The target is thioredoxin from Setaria.

Target sequence: MAGLKENAQAKLAVIYFSASWCGPCRFIEPALKQMASTFADVEFIKIDVDELAEVAGEWKVEAMPTFILVKRGKEVSRVVGANKGELERNVEKQRLLISA

Starting minibinder sequence: SKELAKKYAEEIKKELKKMLKKAKDEDKLLAILIYAYAVKQIKKNADDEKKMKKILEKVKKKGFSREELEKSSFKNQ

Every structure and every change in binding described here was predicted by a computational model, and none was measured.

The first mutant, E26L+F74D, ranked worse than the starting design. The binder's Phe74 had rested against the target's Glu29, Leu32, Lys33, Phe44 and Lys46, with a backbone hydrogen bond to Phe44, while its Glu26 only grazed the target. The mutant could not be placed reliably. Trading a large ring for a small, charged aspartate on that partly greasy patch was the likelier cause.

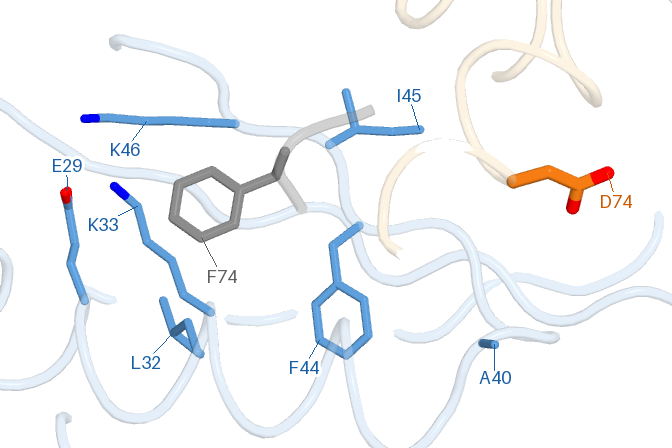
F74D laid onto the earlier pose near the target's Leu32, Lys33, Phe44 and Lys46, with the old side chain gray, the new one orange and target residues blue. Here and below, any dashes link polar atoms that lie close in one sampled model; the description keeps to bonds found in a majority of the models.

V39L+E57K left computed binding about where it was. Neither binder position had held a steady contact, and afterward Leu39 merely brushed the target's Glu51. The starting design remained the incumbent.

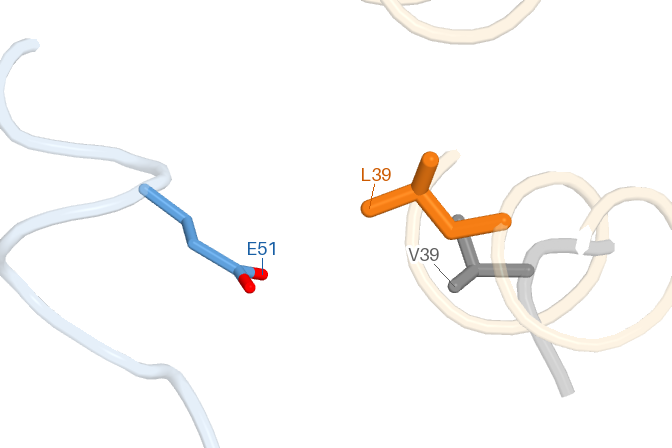
V39L beside the target's Glu51.

K17L+I32L+E70L also ranked about level and was not kept. The binder gave up salt bridges from Lys17 to the target's Glu54 and from Glu70 to the target's Lys11. Its Ile32 had touched the target's Ile47, Val55 and Trp59, whereas leucine retained only Val55. The contacts did not explain why these losses cost so little.

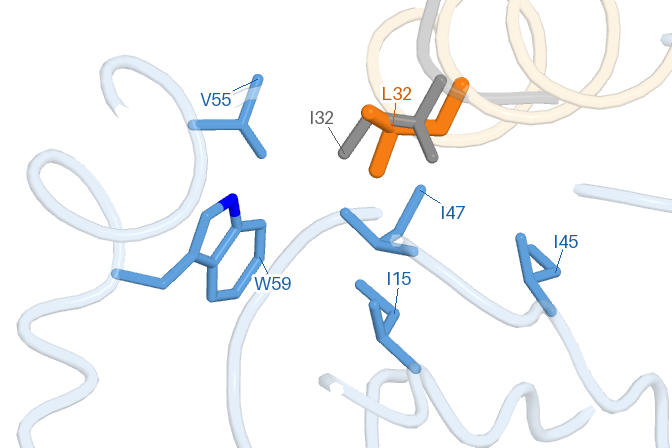
I32L among the target's Ile47, Val55 and Trp59.

With I32H+E70D, computed binding went down. No dependable pose emerged, so the new contacts were unknown. Histidine may have been too bulky and polar for the target's hydrophobic cluster around Val55, though shortening the binder's Glu70 could also have mattered.

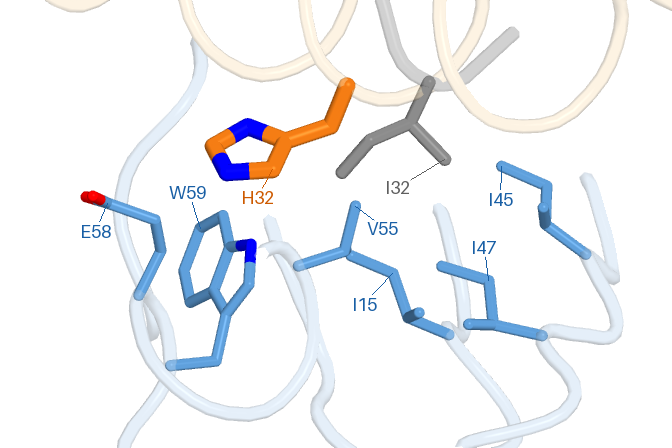
I32H with the target's Ile47, Val55 and Trp59.

K28F+L69S ranked worse too. The binder's Lys28 had formed a salt bridge with the target's Glu58, which phenylalanine cannot do, and its Leu69 had lightly touched the target's Glu43. With the mutant's placement uncertain, neither edit could be singled out.

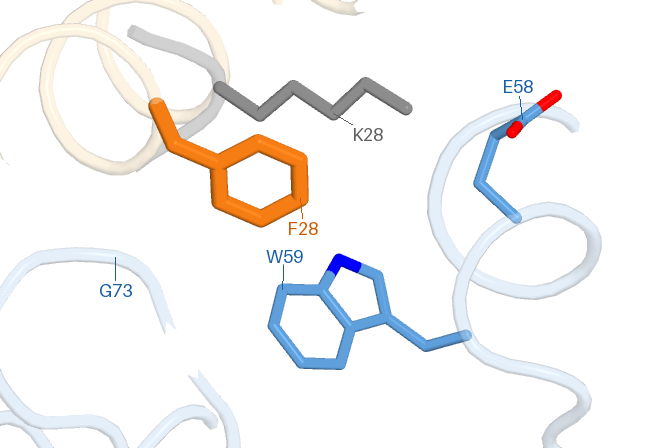
K28F near the target's Glu58, Trp59 and Gly73.

I32T+S72M+S73N raised computed binding and became the incumbent. The binder's Thr32 kept isoleucine's contacts with the target's Ile47 and Val55 and now hydrogen-bonded to Trp59. Threonine branches like isoleucine but carries a hydroxyl, which plausibly suited a greasy site with a polar group at its edge. The binder's Met72 and Asn73 only skimmed the target strand around Phe44. Elsewhere, its Leu20 and Tyr35 reached the target's Glu58 and Val55, respectively, so the gain may have involved broader settling.

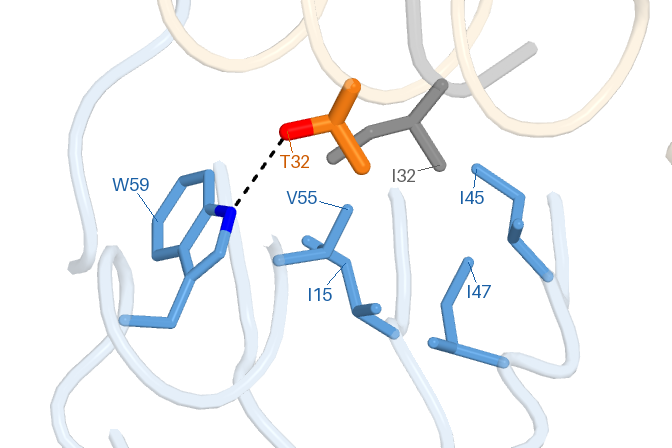
I32T beside the target's Ile47, Val55 and Trp59.

K28W+L29I+M72Y ranked worse than the new incumbent. The binder's Lys28 had lain against the target's Glu58 and Trp59, hydrogen-bonding to the Glu58 backbone, but tryptophan met Gly73 instead. Binder position 29 moved from the target's Ile15 and Val70 to Ala13. Although Tyr72 gained a backbone hydrogen bond with the target's Lys46, the pose shifted and the binder's Thr32 lost its hold on Val55 and Trp59, which may have outweighed that gain.

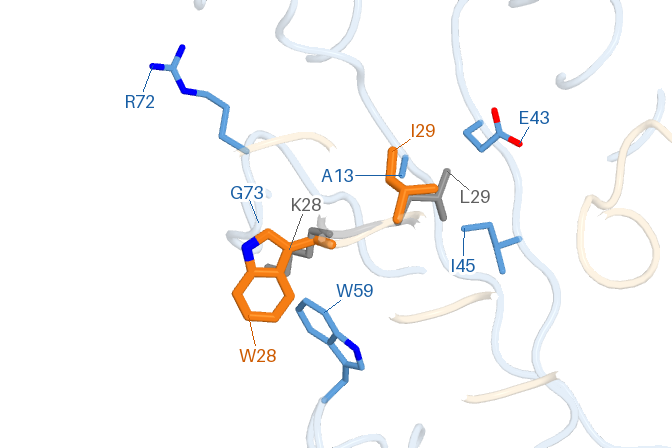
K28W+L29I near the target's Ala13, Trp59 and Gly73, with the old binder laid onto the new pose.

Computed binding went up with L20R+F74I, and both edits were carried forward. Where the binder's Leu20 had simply touched the target's Glu58, arginine formed salt bridges with both Glu54 and Glu58. Ile74 preserved phenylalanine's contacts, including the backbone bond to the target's Phe44, and added Tyr16, so an aromatic ring appeared unnecessary there. The binder's Met72 also gained a backbone bond with the target's Lys46. Either edit could have driven the improvement.

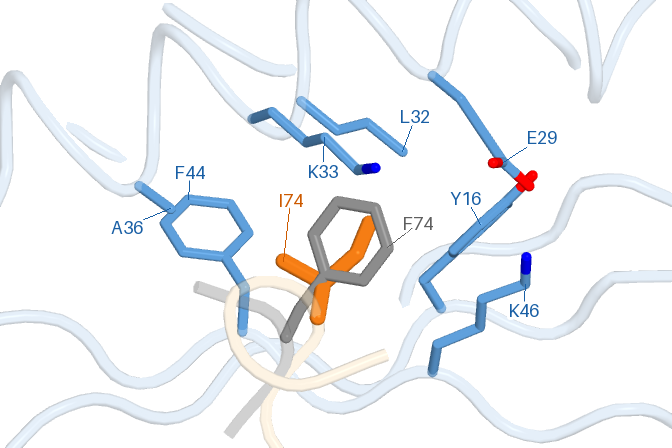
F74I among the target's Tyr16, Leu32, Lys33, Phe44 and Lys46.

K40N+N73T ranked worse. Binder position 40 had no stable partner before or after, and Thr73 grazed the target's Glu43, Phe44 and Ile45 just as asparagine had. The neighboring Ile74 lost the target's Tyr16, but the contacts otherwise offered little explanation.

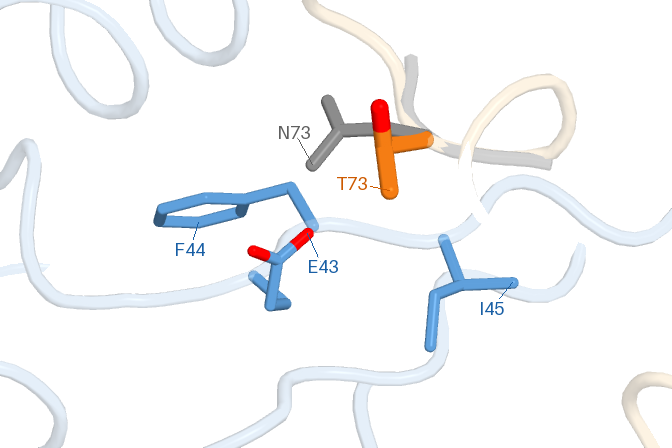
N73T alongside the target's Glu43, Phe44 and Ile45.

E15Q+K28R made no appreciable difference to computed binding, and the incumbent stayed. Binder position 15 remained out of steady contact. Arg28 kept lysine's hydrogen bond to the target's Glu58 backbone and its contact with Trp59, and added a salt bridge to Glu58. That gain was perhaps offset by the binder's Thr32 leaving the target's Val55 and its Lys43 losing a salt bridge to Glu51.

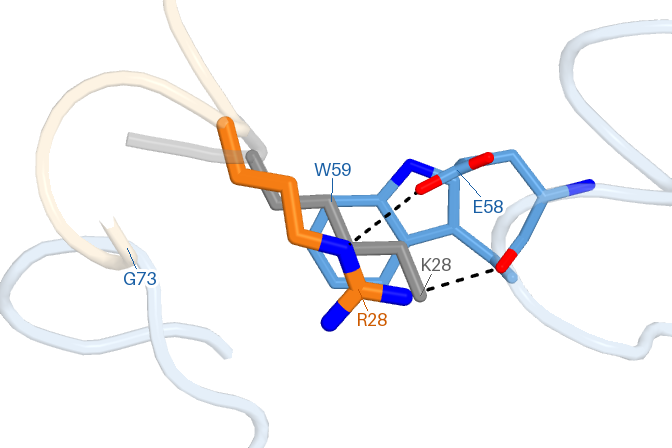
K28R next to the target's Glu58 and Trp59.

K13R+L29V lowered computed binding, even though the binder's Arg13 added a salt bridge to the target's Glu54. Val29 touched the target's Val70 where leucine had touched Ile15, and the binder's Lys28 lost its bond to the Glu58 backbone. A shorter side chain at position 29 may have filled this hydrophobic patch less well.

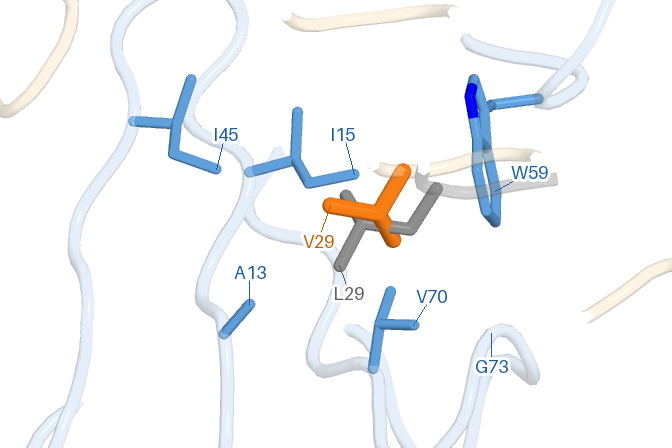
L29V near the target's Ile15 and Val70.

The mutant Y35I+A36I ranked worse. The binder's Ile35 still met the target's Leu52 and Val55, as tyrosine had, and Ile36 added Ile47 to alanine's contact with Leu52. Farther away, however, the binder's Met72 lost its backbone bond to the target's Lys46, and its Ile74 lost Tyr16 and Leu32. The binder's Glu10 also came close to the target's like-charged Glu54.

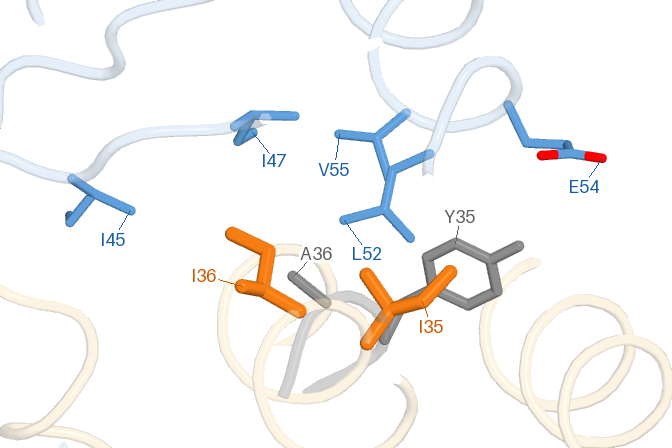
Y35I+A36I facing the target's Ile47, Leu52 and Val55.

Computed binding also fell with Y35H+A36I. The binder's His35 retained the target's Leu52 and Val55, and Ile36 again reached Ile47, while the same Lys46 bond and Tyr16 contact disappeared. The shared A36I may have wedged the binder out of position, but both mutants also removed Tyr35, so its role could not be separated.

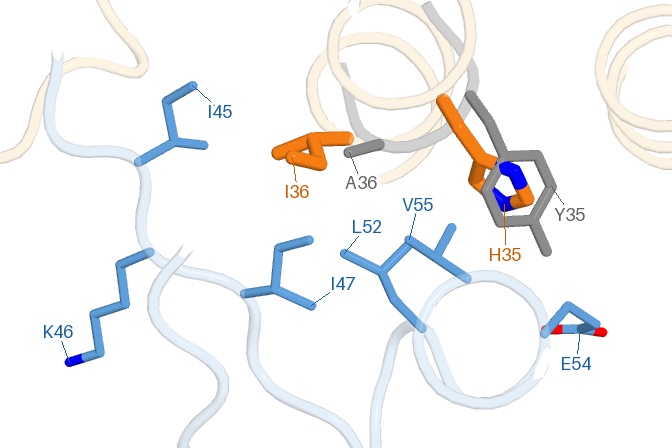
Y35H+A36I facing the target's Ile47, Leu52 and Val55.

K13R+R20L ranked far better and took over as the incumbent. Restoring the binder's Leu20 exchanged arginine's salt bridges for close contact with the target's Glu54, Val55 and Glu58. Leucine probably fitted well against the valine and the carbon stems of the glutamates. Arg13 had no steady partner, whereas lysine had touched Glu54. The Lys46 bond and Tyr16 contact vanished here too, so neither seemed essential. Because Leu20 had been present earlier with fewer contacts, and K13R had featured in a poorer mutant, the large gain may have depended on the combination.

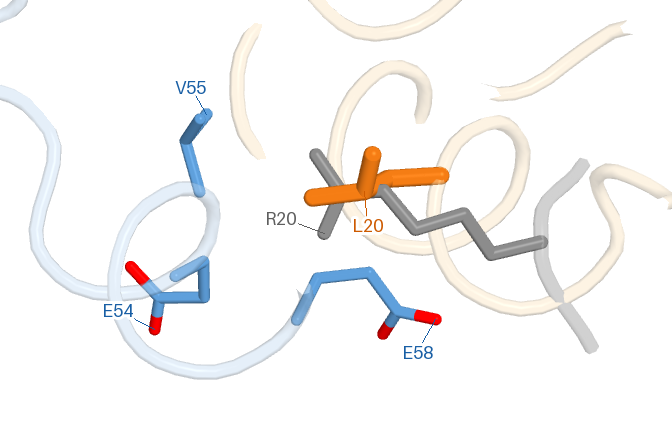
R20L against the target's Glu54, Val55 and Glu58, with the old binder laid onto the new pose.

L33Q+N73D sent computed binding sharply down. The binder's Gln33 kept leucine's contact with the target's Ile45 and hydrogen-bonded to Glu43, but it put a polar group against a hydrophobic residue. Asp73 bonded to the target's Phe44 backbone while bringing a negative charge close to Glu43. The binder's Leu20 also lost Glu54 and Val55. Repulsion and poorer hydrophobic contact probably outweighed the new bonds.

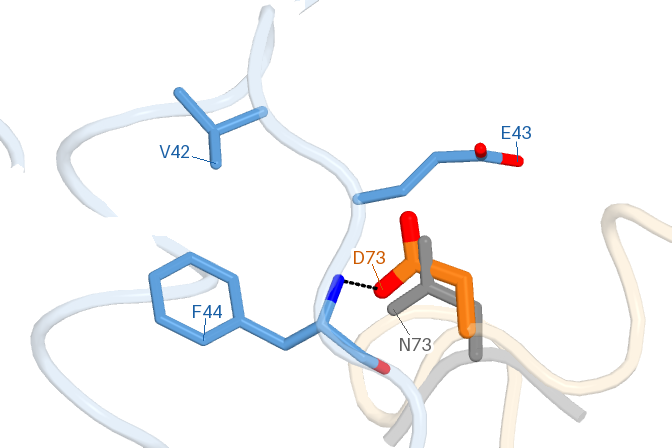
N73D beside the target's Val42, Glu43 and Phe44.

K28F+N73F+I74Y ranked worse. The binder's Phe28 still touched the target's Glu58 and Trp59 but lacked lysine's hydrogen bond to the Glu58 backbone. Phe73 settled against the target's Glu43 and Ile45, and Tyr74 kept isoleucine's contacts while adding a hydrogen bond to Glu29. The bond lost at position 28 was a plausible cause, though the three edits were not separated.

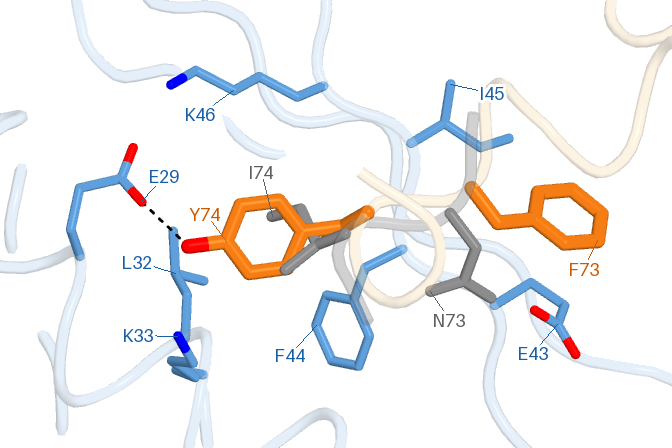
N73F+I74Y near the target's Glu29, Glu43, Phe44 and Ile45.

With L20K+E26D, computed binding dropped steeply. The binder's Lys20 formed a salt bridge to the target's Glu58 but gave up leucine's snug fit against Glu54, Val55 and Glu58. The binder's Thr32 lost Val55 as well, and its Lys43 lost the bridge to Glu51. Asp26, like glutamate before it, only brushed the target loop around Gly73, which made position 20 the likelier source.

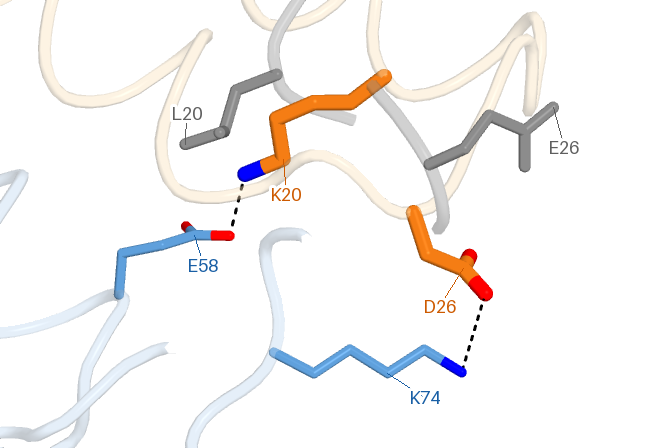
L20K+E26D with the target's Glu58 and Lys74, the old binder laid onto the new pose.

The best design overall was the incumbent produced by K13R+R20L. It carried K13R+I32T+S72M+S73N+F74I relative to the start, ranked far better than that design, and had a confidently predicted interface.

Final sequence: SKELAKKYAEEIRKELKKMLKKAKDEDKLLATLIYAYAVKQIKKNADDEKKMKKILEKVKKKGFSREELEKMNIKNQ

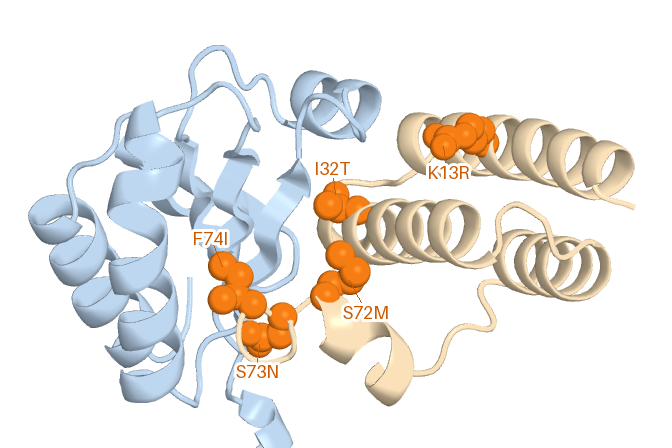
The final complex, with the target pale blue, the binder pale orange and side chains that differ from the start as orange spheres.

The predictions favored a binder that covered the target's Leu52, Val55 and Trp59 with well-fitting side chains. On the binder, that meant leucine at 20, tyrosine at 35, valine at 39 and threonine at 32, whose hydroxyl bonded to Trp59. Leucines at 29 and 33 covered the target's Ile15, Val70 and Ile45. In the binder's tail, hydrophobic Ile74 lay against the target's Leu32 and Phe44 and paired with the Phe44 backbone. Around these contacts, the binder's Lys17 and Lys43 formed salt bridges with the target's Glu54 and Glu51, while a long, positive side chain at 28 hydrogen-bonded to the Glu58 backbone.

Since edits always came in groups, the things to avoid were less certain. The predictions disfavored mutants with an aromatic residue at binder position 28, isoleucine or valine at 29, histidine at 32, glutamine at 33, isoleucine at 36, or aspartate at 73 or 74. At position 20, leucine fared best in the final context, ahead of arginine and lysine. On this target, an extra salt bridge or hydrogen bond seldom seemed to repay a loss of hydrophobic fit.